User: The target is a gamma-glutamylcyclotransferase family protein from an unclassified Bradyrhizobium.

Target sequence: MTVHLFVYGTLMRRARHPMAALLAAHADFVDEGQYAGRLYRVAHYPGVVPSQRPGEVVFGDIYRLRHPERLLRRLDVYEQAAFQSRRPVQYVRALQPVTLRDGASLDAFVYLYNRPVAGLTRIRRGRFLPARR

Starting minibinder: MRDGEKPRVNSYEVQPADRRVLRQIVRRVLRVVRRLRGLVRRTEFYYPGEDGITYYVVINFVDDGELVLVHIYDAATGREVKEVLLTYE

A model of the two together, with the target as the first chain:
């Protein structure tokens, strides 16, 4: 079964984060793409919520995962998406439609922000720029 | 006992901090990981740095410690300072 992942924050290739390197070592880059949503700054990393409003878009990288169960287990801990308590997890992983550069649609897992966004700074351009190293 | 295993260490600087203190914290992390890897899923501790900053360190063990995720925070502000990834082959 082919499993895709859309990443829009510290897991993007440009972030140069060790976990982005781990993802890249265990997946095949497919294309850059976009997701219908709103992007917020959570900390040094962003979060996305779904949106159907025209012009609200988030840009990121699309990967095909070679060994999805093992890799996603690791990414879930990194994204704080695994259940560890009764509090809402910070992110939930959900299958979502994404659009490739050529306009084609495919389903990919996306880590959706799962806490209130009130008070968070909106990244209106929909493109996260990681801190410079 | 896992004293002979050495991880690959990769880190990511989130905010500037005293490099000597961060090296001391990472040394403490490596000792904690050696002792607890394969025994717990998560551990955490505070580290009073010589720079006057108290750090909060969170260690998550994934796949029985084949991957170890470390987050280092400034305890007073809650801001993340550094992330460390330990990979065991």

Advisor: The structures and binding effects described here, however plausible, are computed rather than measured.

User: The first design puts asparagine in place of binder Asp63 and lysine in place of Glu66. Both acids form salt bridges with target Arg70 and Arg74, and Asp63 also with Arg73. If built, would it beat the starting binder?

Advisor: Probably not; it is predicted to fall far short. No reliable bound structure emerges. Removing two negative charges and adding a positive one beside three arginines likely turns attraction into repulsion. The starting binder remains the template, the best design so far.

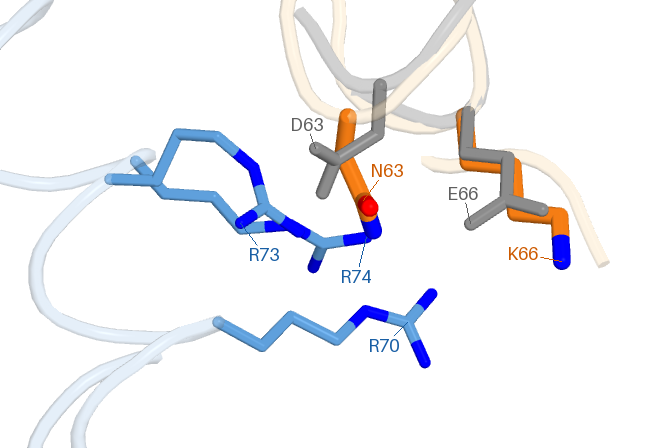
Asparagine in place of Asp63 and lysine in place of Glu66, overlaid on the earlier pose, with old side chains gray, new ones orange and target Arg70, Arg73 and Arg74 blue. Each close-up shows one of several predicted models, with close polar atoms joined by dashes; the discussion ignores those that don't recur across predictions.

User: Binder Asn10 rests on target Pro18, and binder Glu83 hydrogen-bonds to target His17 and His44. Is binding lower or higher with isoleucine in place of Asn10 and phenylalanine in place of Glu83?

Advisor: Much higher, by prediction, and this becomes the template. Ile10 still meets Pro18, while the new phenylalanine lies against target His17, Pro18, Met19 and Tyr78. Binder Leu69 also gains target Met19, and binder His71 gains target Tyr78 and Ala81. Covering this largely nonpolar patch probably outweighs the lost hydrogen bonds, though neither mutation can be credited alone.

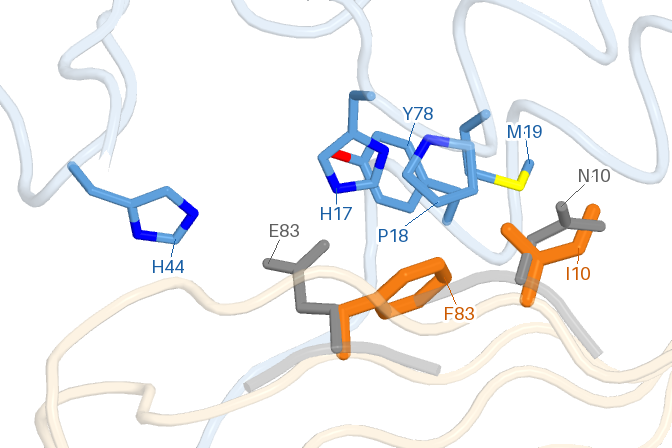
Phenylalanine in place of Glu83 and isoleucine in place of Asn10, with target His17, Pro18, Met19, His44 and Tyr78.

User: Binder Tyr12 sits against target His17 and Pro18, and binder Ala75 grazes the target's own Phe83. Does aspartate in place of Tyr12, with isoleucine in place of Ala75, sacrifice binding strength?

Advisor: Yes, predicted strength drops. Asp12 keeps both neighbors, and Ile75 meets target Phe83 more fully. A small charged group may cover His17 and Pro18 less well than an aromatic ring.

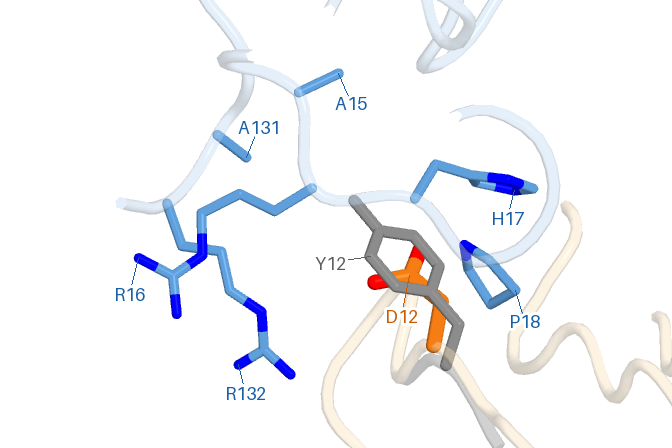
Aspartate in place of Tyr12, near target Arg16, His17 and Pro18.

User: Suppose the binder has phenylalanine in place of Tyr12, plus lysine in place of Gly78, a loop residue that brushes target Phe83. What happens to binding?

Advisor: It is expected to stay about level, so the template stands. Phe12 keeps target His17 and Pro18 and adds Arg16, while Lys78 leans on target Phe83. The tyrosine hydroxyl seems dispensable, and the added contacts bring no evident gain.

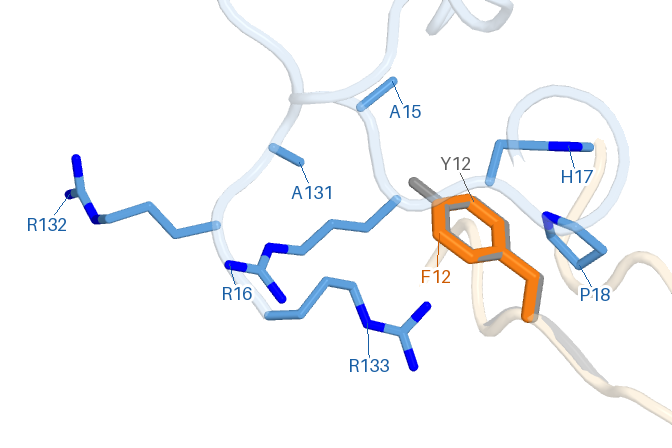
Phenylalanine in place of Tyr12, near target Arg16, His17, Pro18 and Arg133.

User: Take tryptophan in place of binder Tyr12, methionine in place of Gln15, which has no steady partner, and serine in place of the arginine-binding Asp63. Would that beat the template?

Advisor: Probably not; the prediction is far worse. Trp12 reaches target His44 and Arg133 as well as His17 and Pro18, and Met15 stays free. Ser63 offers only a hydrogen bond to target Arg74. The lost salt bridges are a likely cause, though tryptophan's bulk may contribute.

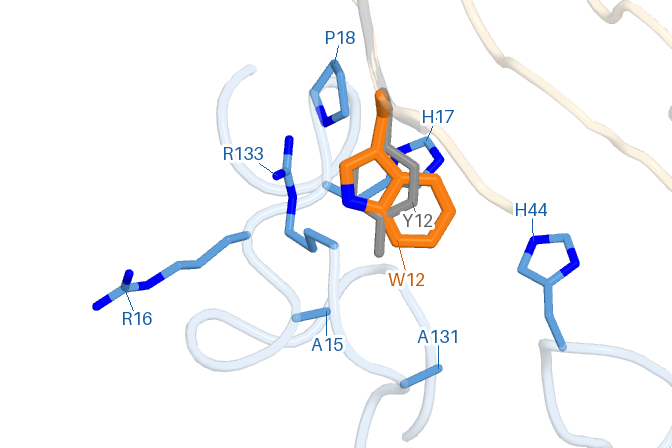
Tryptophan in place of Tyr12, with target His17, Pro18, His44 and Arg133.

User: Val62, on the binder's third strand, touches target Arg74 and Val77. Is binding lower or higher with leucine in place of Val62 and phenylalanine in place of Tyr12?

Advisor: Lower, as modelled. Leu62 keeps its neighbors and Phe12 again adds target Arg16, but salt bridges vanish between binder Asp63 and target Arg73, and between binder Glu66 and target Arg74. Since Phe12 appears tolerated in another pairing, the longer leucine may be displacing the acids.

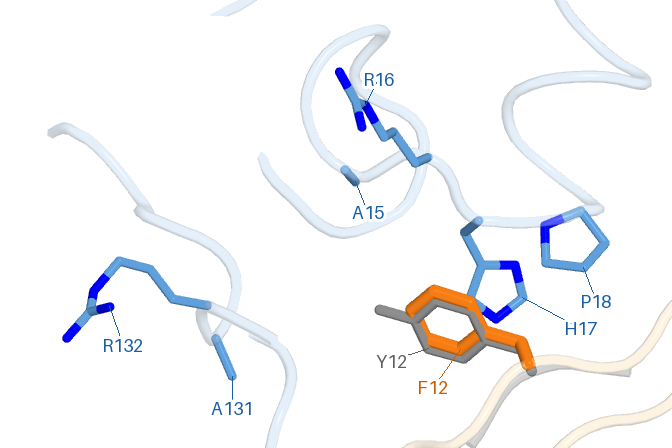
Phenylalanine in place of Tyr12, beside target Arg16, His17 and Pro18.

User: Binder Pro16 has no lasting target contact, while Glu66 pairs with target Arg70 and Arg74. Does glutamate in place of Pro16, with aspartate in place of Glu66, cost binding strength?

Advisor: No, predicted strength is preserved, and the template is unchanged. Glu16 finds no partner, and the shorter Asp66 only skims Arg74. Negative charge near the arginines may suffice here even without direct salt bridges.

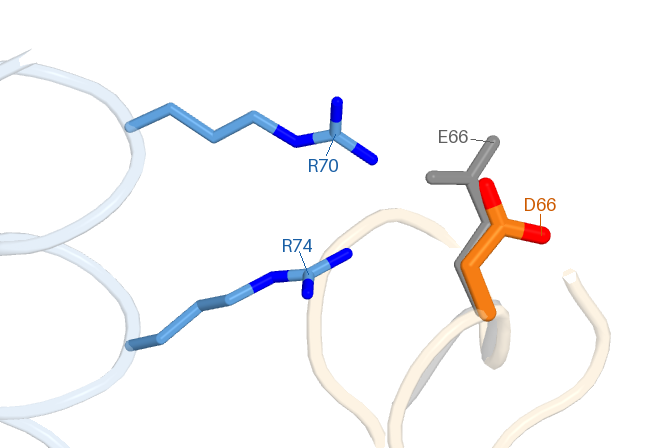
Aspartate in place of Glu66, with target Arg70 and Arg74.

User: Binder Ile10 touches target Pro18, and binder Glu13 just reaches target Arg133. What happens with alanine in place of Ile10 and leucine in place of Glu13?

Advisor: Predicted binding increases, and both mutations enter the template. Ala10 still touches Pro18, while Leu13 has no steady target contact. The contacts do not explain the gain, but position 10 apparently needs little bulk.

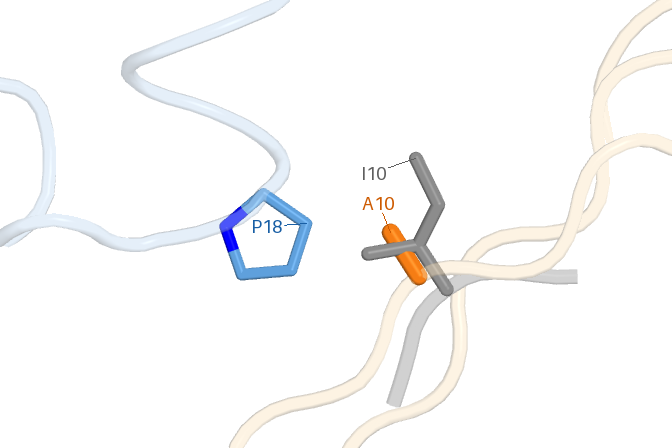
Alanine in place of Ile10, with target Pro18.

User: Leu67, on the binder's fourth strand, lies against target Leu22 and Arg74. Would a design with phenylalanine in place of Leu67 and valine in place of the salt-bridging Glu66 outdo the template?

Advisor: Probably not; it is expected to fall short. Phe67 keeps the same partners, but Val66 loses hold of the arginines. The missing charge plausibly costs something that the larger ring does not repay.

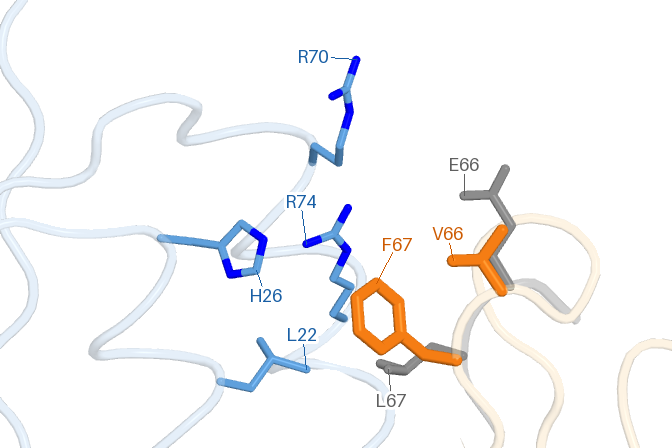
Phenylalanine in place of Leu67 and valine in place of Glu66, with target Leu22, His26, Arg70 and Arg74.

User: Binder Phe83 covers target His17, Pro18, Met19 and Tyr78. Is binding lower or higher with lysine in place of both Phe83 and Leu67?

Advisor: Far lower, by prediction. The binder adopts a different pose, and neither lysine holds a target contact. Charged side chains are costly to bury, which probably makes them poor substitutes at these nonpolar sites.

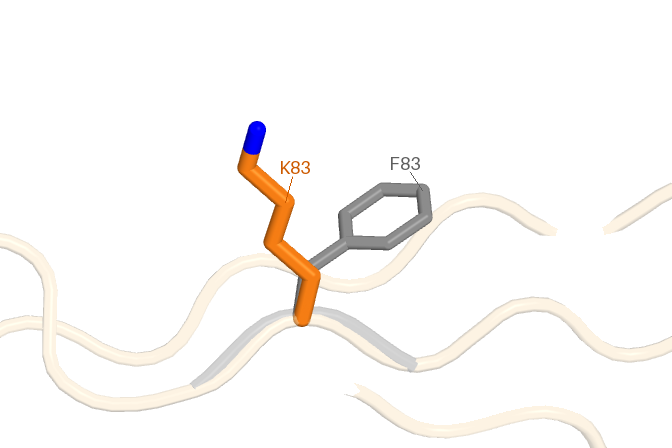
Lysine in place of binder Phe83, with the old binder overlaid on the new pose and no target residue near enough to draw.

User: Glu80, in a binder loop, rests on target His44. Does lysine in place of Glu80, with methionine in place of Leu67, sacrifice strength?

Advisor: Yes, a great deal of predicted strength. Met67 retains target Leu22 and Arg74, but Lys80 moves to target Tyr45. Target His44 loses binder Val14 and gains Gln15, and binder Val62 loses target Arg74. The charge reversal may unsettle the loops around His44, though methionine could share the blame.

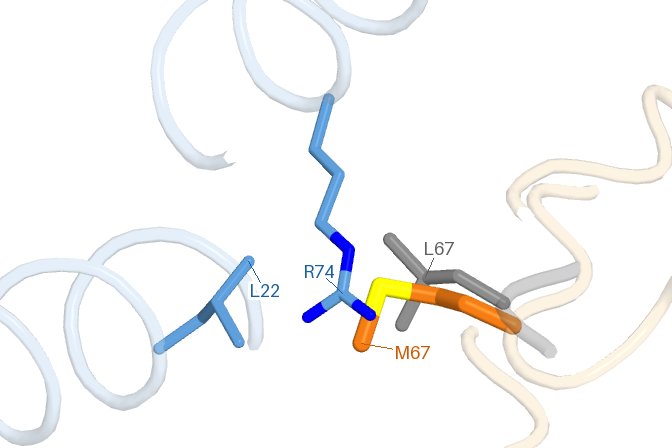
Methionine in place of Leu67, with target Leu22 and Arg74.

User: Binder Leu69 nestles among target Met19, Val77 and Tyr78, while binder Ala76 has no regular partner. What happens with phenylalanine in place of Leu69, asparagine in place of Ala76 and proline in place of Tyr12?

Advisor: Computed binding decreases sharply. Pro12 keeps target His17 and Pro18, Asn76 stays free, and Phe69 adds target Arg74. However, binder Asp63 loses its bridge to target Arg73, and Glu66 its bridge to Arg74. The ring may crowd that region, and proline may distort the binder's first strand.

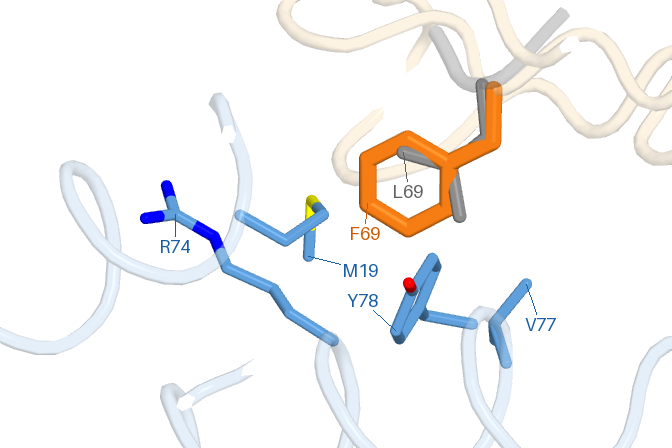
Phenylalanine in place of Leu69, with target Met19, Arg74, Val77 and Tyr78.

User: Binder Tyr73 lies against target Phe83. Would glutamine in place of Tyr73, with alanine in place of the binder's nonpolar contacts Leu69 and Phe83, beat the template?

Advisor: Probably not; it is predicted to be far weaker. No convincing bound arrangement appears, so new contacts cannot be assigned. Trimming three large side chains together likely removes too much nonpolar surface.

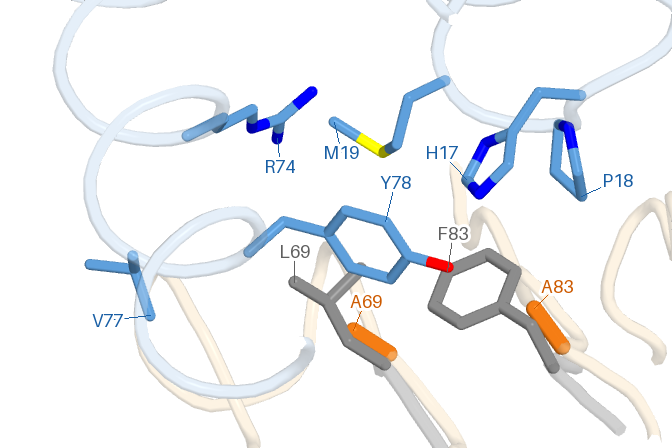
Alanine in place of binder Phe83 and Leu69, with target His17, Pro18, Met19, Val77 and Tyr78.

User: Leu85, on the binder's fifth strand, touches target Pro18 and Met19. Is binding lower or higher with glycine in place of Leu85 and, facing the arginines, asparagine in place of Asp63 and serine in place of Glu66?

Advisor: Much lower in the prediction, again without a dependable pose. Charge pairing and nonpolar packing probably both suffer, and glycine may also loosen the strand.

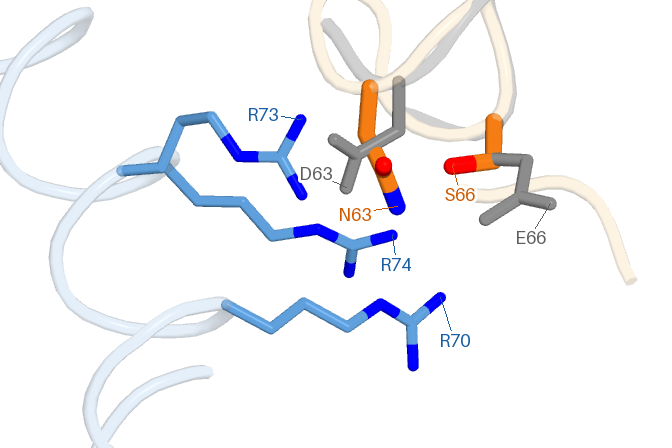
Asparagine in place of Asp63 and serine in place of Glu66, overlaid on the earlier pose, with target Arg70, Arg73 and Arg74.

User: Consider phenylalanine in place of binder Leu67, beside target Leu22, with leucine in place of binder Phe83 and glutamine in place of Leu85, which both cover target Pro18 and Met19. Is strength sacrificed?

Advisor: Yes, predicted strength falls steeply. Phe67 adds Met19, but Leu83 keeps only target His17 and Tyr78, and Gln85 scarcely reaches Pro18 and Met19. Binder His71 also loses Tyr78. Poorer coverage of Pro18 and Met19 is a likely explanation.

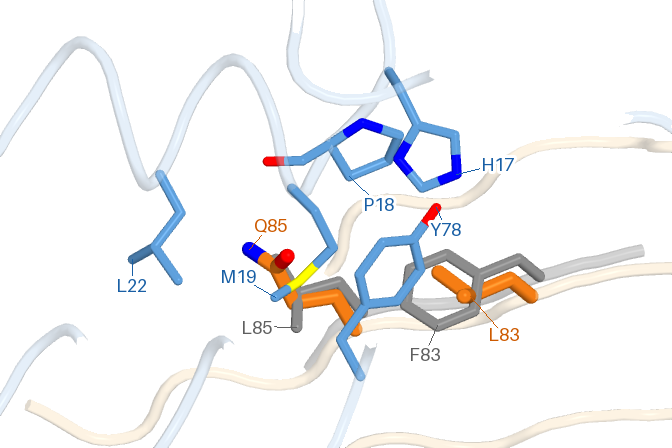
Leucine in place of binder Phe83 and glutamine in place of Leu85, with target His17, Pro18, Met19, Leu22 and Tyr78.

User: Binder Glu66, Tyr73 and Glu80 meet the target's arginines, Phe83 and His44, respectively. What happens with valine in place of Glu66, histidine in place of Tyr73 and glutamine in place of Glu80?

Advisor: Binding is expected to decrease. His73 and Gln80 keep those partners, but Val66 only brushes target Arg74, and binder His71 loses target Tyr78 and Ala81. This fits a preference for an acid at position 66 without isolating it.

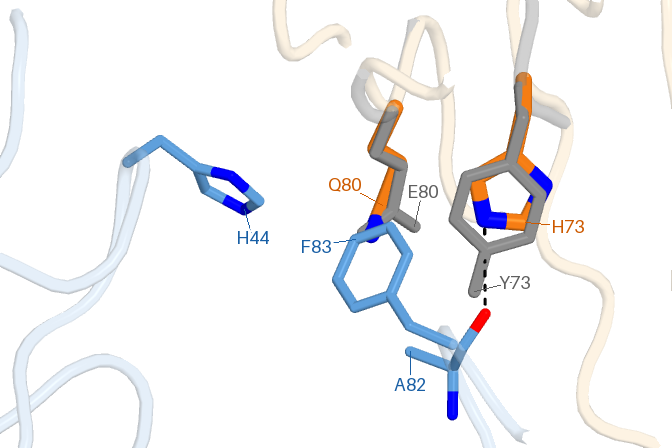
Histidine in place of Tyr73 and glutamine in place of Glu80, with target His44, Ala82 and Phe83.

User: Now that the template carries Ala10 and Leu13, would phenylalanine in place of Tyr12, on target His17 and Pro18, and leucine in place of Val62, on target Arg74 and Val77, improve it?

Advisor: Probably not; the pair again falls short in prediction. Both residues keep those neighbors, but binder Asp63 and Glu66 once more lose their respective bridges to target Arg73 and Arg74. The repeat supports the idea that leucine disturbs the nearby acids.

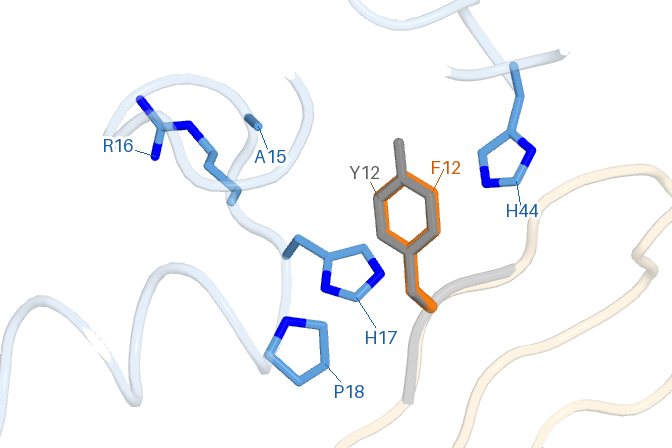
Phenylalanine in place of Tyr12, near target His17, Pro18 and His44.

User: Binder Lys6 has no steady partner, Val14 touches target His44, and His71 meets target Tyr78 and Ala81. Is binding lower or higher with arginine in place of Lys6, proline in place of Val14 and tryptophan in place of His71?

Advisor: Higher, as predicted, and all three are kept. Arg6 stays free, Pro14 retains His44, and Trp71 extends to target Ala82 while keeping Tyr78 and Ala81. Binder Arg42 gains a hydrogen bond to the backbone of Ala81. The broader ring may improve packing and proline may steady its loop, but their shares cannot be separated.

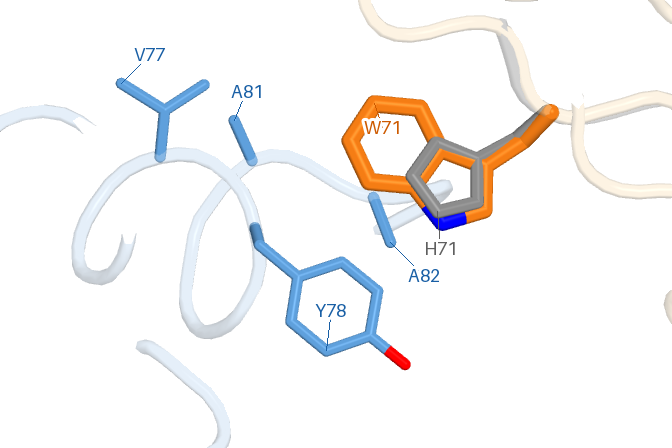
Tryptophan in place of His71, with target Val77, Tyr78, Ala81 and Ala82.

User: Which design is best overall?

Advisor: That one, which is predicted to bind far better than the start, with a confidently modelled interface. It carries the mutations to Arg6, Ala10, Leu13, Pro14, Trp71 and Phe83.

Final sequence: MRDGERPRVASYLPQPADRRVLRQIVRRVLRVVRRLRGLVRRTEFYYPGEDGITYYVVINFVDDGELVLVWIYDAATGREVKFVLLTYE

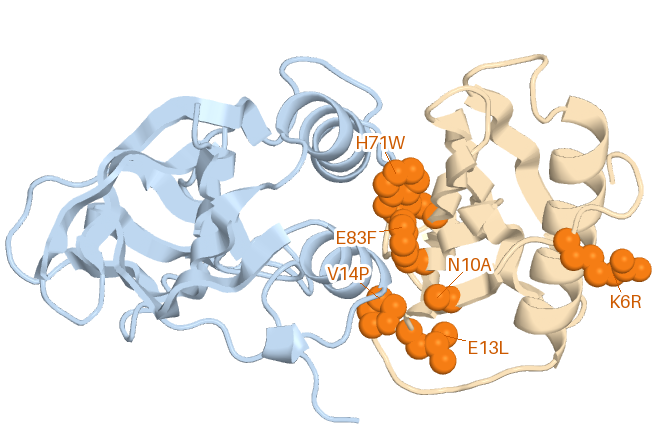
The whole final complex, with the target pale blue, the binder pale orange and side chains that differ from the start as orange spheres.

User: What does this target want from a binder?

Advisor: The predictions favor a nonpolar sheet face with acids alongside, although the mutations come in groups, so individual roles are inferred. On that face, binder Phe83 and Leu85 cover target Pro18 and Met19, and binder Leu67 and Leu69 cover target Leu22, Val77 and Tyr78. Binder Trp71 spans target Tyr78, Ala81 and Ala82, and binder Tyr73 meets target Phe83.

Acids are favored at binder positions 63 and 66, facing target Arg70, Arg73 and Arg74, with either glutamate or aspartate at 66. So are a compact valine at 62, tyrosine or phenylalanine at 12, and glutamate at 80 beside target His44. Alanine suffices at binder position 10.

The predictions disfavor designs that neutralize or reverse those acids, put charged or tiny side chains at binder positions 67, 69, 83 or 85, or add bulk at 62 or 69, where it appears to disturb the salt bridges.